Biochemist: The target is a chromosome segregation ATPase from Actinopolymorpha, possibly just one domain of it: MKAATPTGKAAVCARALAVQNSVGVLTAQDYTKVRNSQQNIAQVQKNLQSLQAVAPPEWKEQIAALSRAVSQLGKAIENLQGQATTAKAWQALGSAAEGVGKSTDNLRQSLSSTCPDLREGLAH

The starting minibinder is: MSEIEKLIAEFVSLLNFFRRRRNGNGGFNLSSFDFASMSLSALRFMIRQMRAFIEHLKEEEKQ

Structure prediction before any mutation:
């Protein structure tokens, strides 16, 4: 039997990149035309759980914050698809999108010295 | 004009277009959006969604 799954720097950085990529997929979609928000949300949450399992304790709050922000974005997207004509639906979407953007950037900045290869795509 | 100012102006224009065509003055209050705290990525995401929605509305009006 081989050794346990790697848990060091390489495992953290690979899982952080997967989170970053799946957040990119989630936020690149046009949800008024494409109704796969639940699938995209689930993929981000799965990648966050994977990262959480290997992340040092000092990053766990930031991972949890991003997980909460992604959940709020998923709710706002579904609400928008049913209530696209209301200002409240658009306000909730804006607040959720901002939460995801800020939480993603905060995590990237915390990981930048450990994982210099993380992309700045969502920080744009 | 800065990129963020351009994006805010476009989003405001899109909101006003929608308000005039569908709901008049009902339910849309631009002061409820805290544009000063929004990141460029959030603004781009919001504009993408609003543009697509308005395109959808224009397609319905052609039927």
């Amino acid at each position: 039997m081989k050794a346990a799954t790697p848990t060091g720097k390489a495992a953290v950085c690979a899982r952080a990149l997967a989170v970053q990529n799946s957040v990119g997929v989630l936020t690149a979609q046009d949800y008024t035309k494409v109704r796969n928000s639940q699938q995209n949300i689930a993929q981000v949450q799965k990648n966050l759980q994977s990262l959480q399992a290997v992340a040092p304790p000092e990053w766990k709050e930031q991972i949890a914050a991003l997980s909460r922000a992604v959940s709020q974005l998923g709710k706002a997207i579904e609400n928008l698809q049913g209530q696209a004509t209301t200002a409240k639906a658009w306000q909730a979407l804006g607040s959720a999108a901002e939460g995801v953007g800020k939480s993603t950037d905060n995590l990237r900045q915390s990981l930048s010295s450990t994982c210099p290869d993380l992309r700045e795509g969502l920080a744009h | 004009m800065s990129e963020i100012e351009k994006l805010i102006a476009e989003f405001v224009s899109l909101l006003n277009f929608f308000r005039r065509r569908r709901n008049g003055n009902g339910g849309f209050n631009l002061s409820s959006f805290d544009f000063a705290s929004m990141s460029l990525s959030a603004l781009r995401f919001m504009i993408r969604q609003m543009r697509a929605f308005i395109e959808h509305l224009k397609e319905e009006e052609k039927q």

Structural biologist: All the structures and binding outcomes here are computed, and none is measured.

Biochemist: The first round changes the binder's Ser37 to Ala, in a loop, and Met46 to Arg, in helix 2. What happens?

Structural biologist: The pair is predicted to be very damaging, and no reliable pose emerges. Ser37 only grazes the target's Glu98, but Met46 lies against its Trp90, Leu93 and Gly94. Burying a charge on that nonpolar patch is the likelier problem, though the mutations aren't separated.

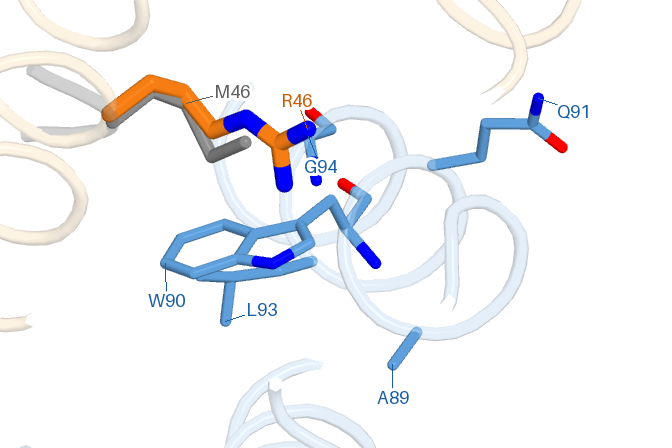
Met46 to Arg, overlaid on the earlier pose near the target's Trp90, Leu93 and Gly94, with the old side chain gray, the new one orange and target residues blue. Each close-up shows one of several predicted models, with close polar atoms joined by dashes; the text counts only contacts that most of the models share.

Biochemist: What about Phe28 to Leu with Phe33 to Tyr, both in the binder's loop?

Structural biologist: They're predicted to be tolerated, without a gain, so the starting design remains the current lead. Leu28 keeps the target's Ala87 but loses Thr85 and Trp90. Tyr33 leaves the target's Trp90 and Gln91 to hydrogen-bond with the backbone of Gly94 and Ser95, which may offset the lost packing.

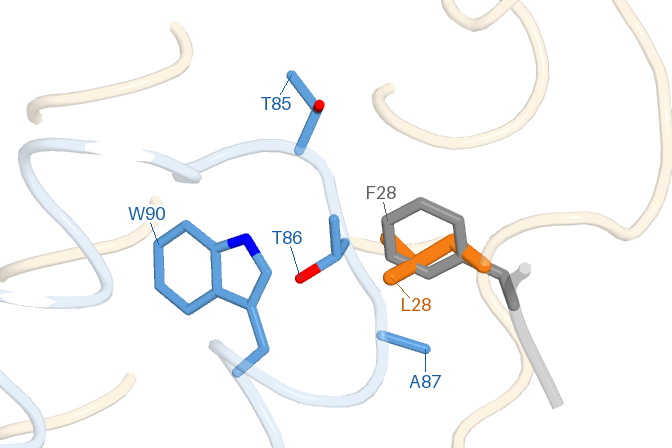
Phe28 to Leu, beside the target's Thr85, Ala87 and Trp90.

Biochemist: And Ala42 to Ser with Arg48 to Met, in helix 2?

Structural biologist: That variant underperforms in silico, and its placement is uncertain. Ala42 sits against the target's Ala97 and Glu98, while Arg48 hydrogen-bonds to the backbone of its Thr27 and touches Ala28. Methionine's side chain can't donate that bond, and serine adds a hydroxyl to a close contact. Either could be responsible.

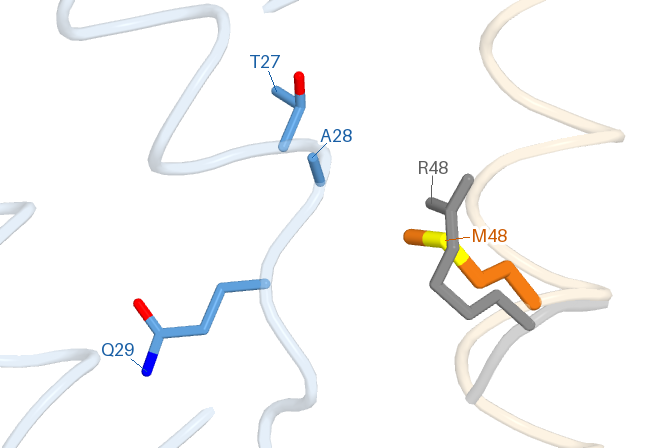
Arg48 to Met, near the target's Thr27, Ala28 and Gln29.

Biochemist: How does Met46 to Trp do alone?

Structural biologist: Predicted affinity falls sharply, with no dependable pose. Taking arginine and tryptophan together, I infer that the space by the target's Trp90 and Gly94 suits a slim, flexible, uncharged side chain.

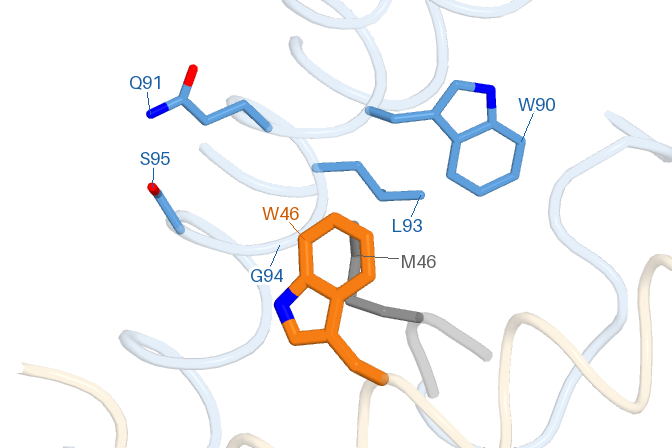
Met46 to Trp, near the target's Trp90, Leu93 and Gly94.

Biochemist: Back in the loop, what about Ser32 to Pro?

Structural biologist: Predicted affinity hardly moves, and the mutation isn't kept. Proline gives up serine's hydrogen bond to the target's Gln91 and makes no lasting contact. Other contacts shuffle, with the binder's Leu30 reaching the target's Ala87, so that bond looks dispensable.

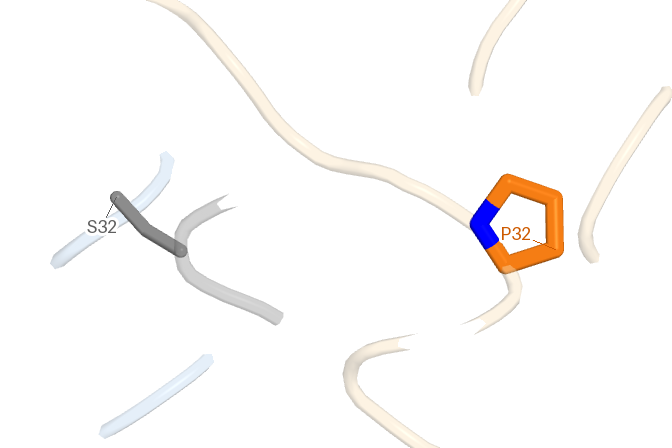
Ser32 to Pro, with the old binder overlaid on the new pose and no target residue near enough to draw.

Biochemist: And Gln49 to Ile, in helix 2?

Structural biologist: The calculation disfavors it. Gln49 hydrogen-bonds to the backbone of the target's Gln29 and Tyr31 while resting on Trp90 and Leu93. Isoleucine touches Tyr31 and Leu93 but can't make those bonds. The binder's Phe53 picks up the target's Leu80 and Gln81, yet extra packing apparently can't replace an amide that satisfies backbone groups.

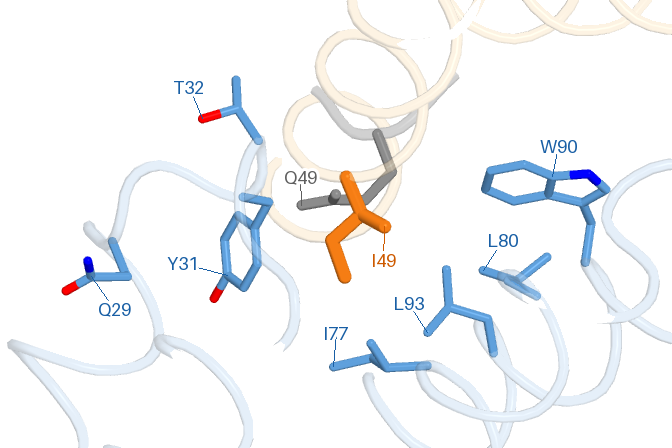
Gln49 to Ile, among the target's Gln29, Tyr31, Trp90 and Leu93.

Biochemist: In the same helix, what do Leu40 to Tyr and Arg44 to Asn do?

Structural biologist: Together they're neutral in silico, and neither is carried forward. Both positions are peripheral. Leu40 has no persistent contact and tyrosine just brushes the target's Ala123, while asparagine loses Arg44's faint contact with the target's His124.

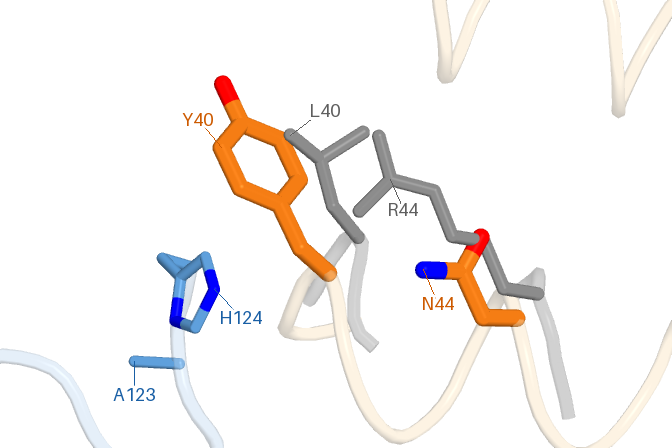
Leu40 to Tyr and Arg44 to Asn, near the target's Ala123 and His124.

Biochemist: And Arg44 to Gln by itself?

Structural biologist: It's predicted to destabilize the complex. Glutamine loses the same faint touch on the target's His124 that asparagine does, so the contacts don't explain the difference between these rounds.

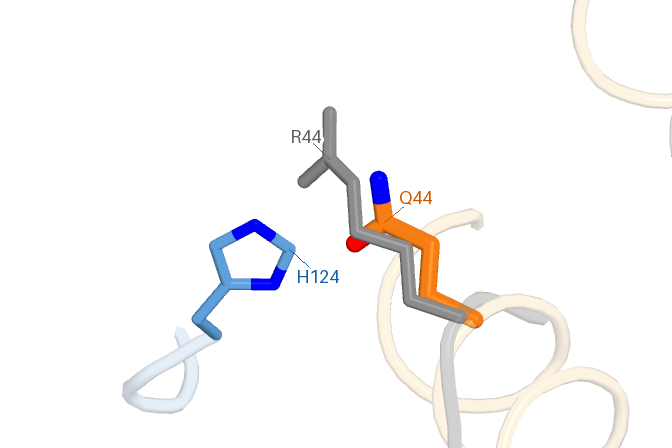
Arg44 to Gln, near the target's His124.

Biochemist: What about Phe45 to Trp, one position along?

Structural biologist: Predicted affinity falls. Phe45 fills a largely hydrophobic pocket made by the target's Thr27, Tyr31, Leu73, Leu93 and Ala97. Tryptophan adds a hydrogen bond to the Thr27 backbone but loses Tyr31, and the binder's Arg48 comes off the target's Ala28. The larger ring probably fits less well.

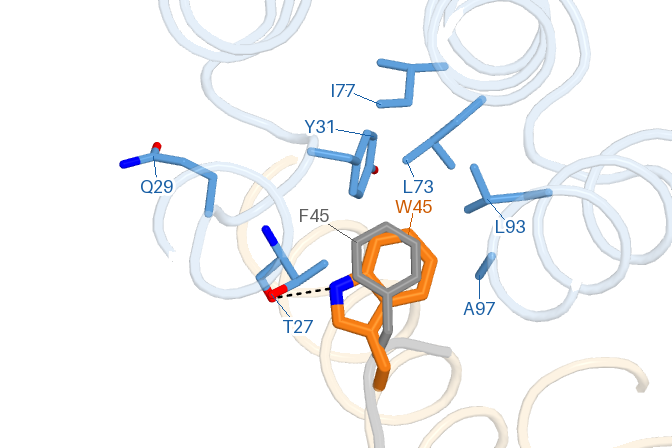
Phe45 to Trp, among the target's Thr27, Tyr31, Leu73, Leu93 and Ala97.

Biochemist: How about Phe28 to Gln in the loop, with Met50 to Tyr in helix 2?

Structural biologist: The calculation strongly disfavors them and can't settle on a pose. Both original residues touch the target's Trp90. Making one polar and the other bulkier may spoil the nonpolar cover on that ring, but I can't divide the blame.

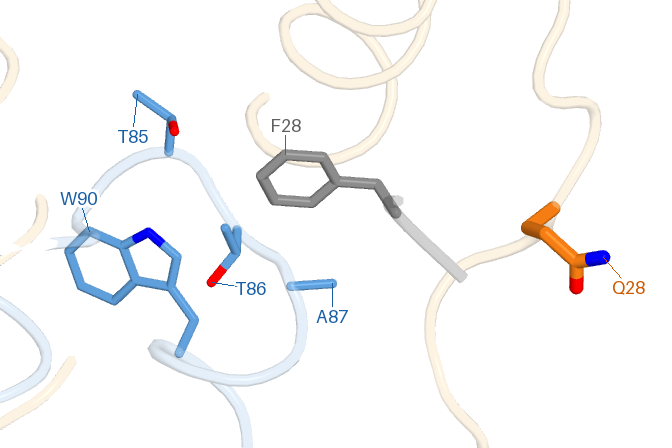
Phe28 to Gln, overlaid on the earlier pose beside the target's Thr85, Ala87 and Trp90.

Biochemist: Over in helix 1, what does Leu15 to Phe do?

Structural biologist: Predicted affinity rises substantially, and this variant becomes the current lead. Leucine has no consistent target contact, whereas phenylalanine reaches the target's Thr85, Thr86, Ala87 and Trp90. The binder's Phe18 and Arg22 gain the target's Ala84 and Thr85, respectively, and the backbone of its Asp34 bonds to the target's Gln91. Although the binder's Phe28 and Met46 each lose a contact, the longer, flat side chain seems to fill a gap and engage helix 1.

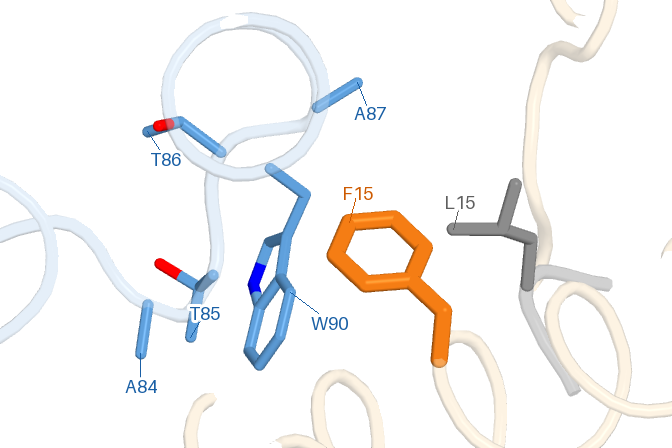
Leu15 to Phe, beside the target's Thr85, Thr86, Ala87 and Trp90.

Biochemist: With Phe15 in place, what about Phe45 to Arg?

Structural biologist: It's predicted to destabilize the complex severely, leaving no trustworthy pose. Arginine would swap a fitted ring for a charge beside the target's Leu73 and Leu93, which can't compensate for the water it must shed.

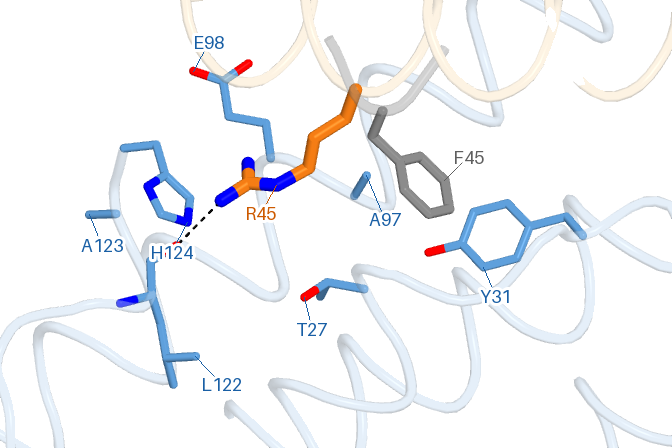
Phe45 to Arg, near the target's Thr27, Tyr31, Ala97 and Glu98.

Biochemist: And Asn23 to His, in helix 1, together with Phe45 to Trp?

Structural biologist: This pair underperforms the current lead in silico by a wide margin. Histidine weakens Asn23's contact with the target's Thr85. Trp45 again bonds to the target's Thr27 backbone and loses Tyr31, while the binder's Phe53 and His56 leave the target's Leu80 and Thr32. Tryptophan's earlier result makes it a suspect, but histidine may contribute.

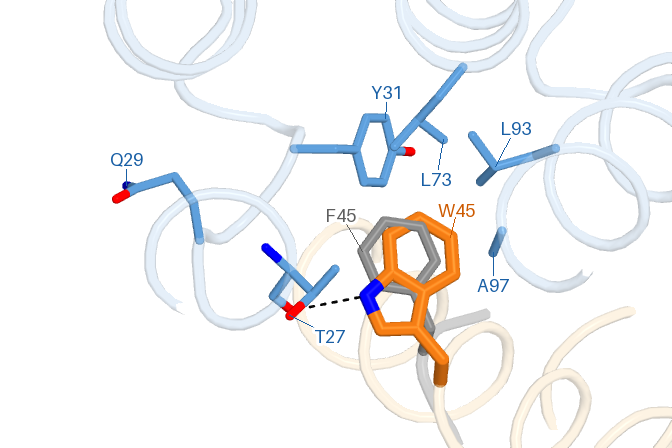
Phe45 to Trp, among the target's Thr27, Tyr31, Leu73 and Leu93.

Biochemist: What happens with Phe15 to Val?

Structural biologist: It's predicted to be damaging, so Phe15 stays. Valine, like leucine, makes no sustained contact, and the contacts gained by the binder's Phe18, Arg22 and Asp34 disappear, though its Ser32 regains the bond to the target's Gln91. Hydrophobicity alone seems insufficient here without reach.

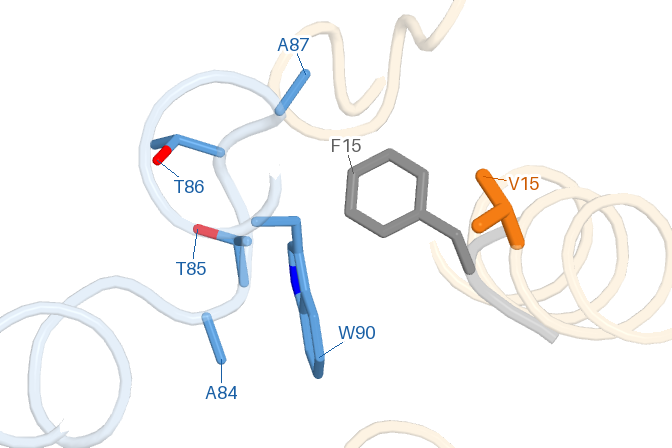
Phe15 to Val, near the target's Thr85, Ala87 and Trp90.

Biochemist: And Arg48 to Thr, in helix 2?

Structural biologist: Predicted affinity drops steeply. In the current lead, Arg48 bonds to the target's Thr27 backbone, touches Ala28 and forms a salt bridge with Asp30. Short, neutral threonine does none of this. As methionine also lacks the charged, hydrogen-bonding tip, both results fit the idea that the tip matters.

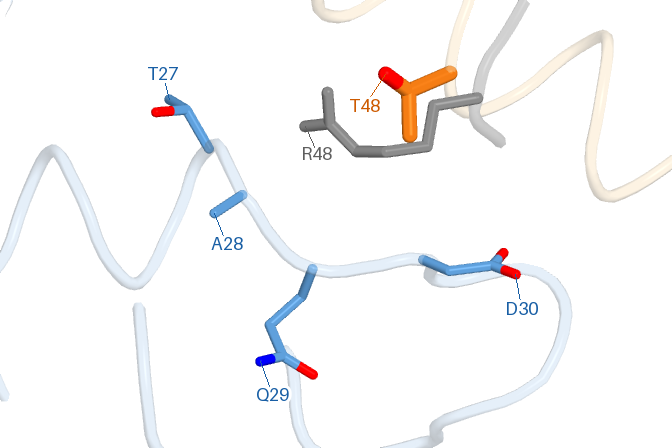
Arg48 to Thr, near the target's Thr27, Ala28 and Asp30.

Biochemist: What about Asp34 to Gln in the loop, with Ala52 to Phe in helix 2?

Structural biologist: The pair is predicted to be advantageous and becomes the current lead. Gln34 keeps the backbone bond to the target's Gln91 and now also lies against it. Phe52 meets the target's Asp30 as alanine does, presumably with more surface. The binder's Phe35 gains Gln91, while its Phe33 leaves the target's Trp90 and Gln91 and its Ser39 stops bonding to the target's Glu98. Neither mutation can be credited alone.

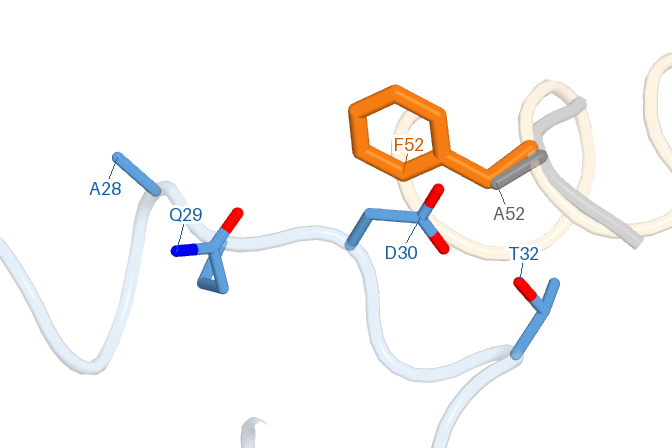
Ala52 to Phe, near the target's Ala28, Gln29, Asp30 and Thr32.

Biochemist: Which design comes out best overall?

Structural biologist: The one carrying Leu15 to Phe, Asp34 to Gln and Ala52 to Phe. It far outperforms the start in silico, with a confidently predicted interface: MSEIEKLIAEFVSLFNFFRRRRNGNGGFNLSSFQFASMSLSALRFMIRQMRFFIEHLKEEEKQ

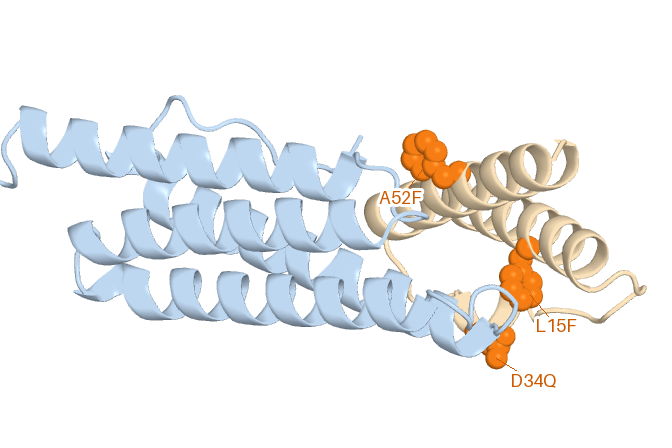
The final complex, with the target pale blue, the binder pale orange and side chains that differ from the start as orange spheres.

Biochemist: So what does this target want from a binder?

Structural biologist: The predictions favor nonpolar packing around the target's Trp90 and Leu93, edged by hydrogen bonds to its backbone. On the binder, that means phenylalanine at 15 to reach the target's Thr85 through Ala87 and Trp90, phenylalanine at 45 for the pocket by Leu73 and Leu93, and slim methionine at 46 over Gly94. The binder's Met50 and Phe53 also cover that tryptophan, though neither is varied alone.

For the target's backbone at Thr27, Gln29 and Tyr31, the predictions favor the binder's long, polar Arg48 and Gln49. Gln34 and Phe52 are favored as a pair, and loop positions 28, 32 and 33 accept some substitutions. They argue against arginine or tryptophan at 45 or 46, a shorter aliphatic side chain at 15, glutamine at 44, and giving up the hydrogen-bonding groups at 48 and 49.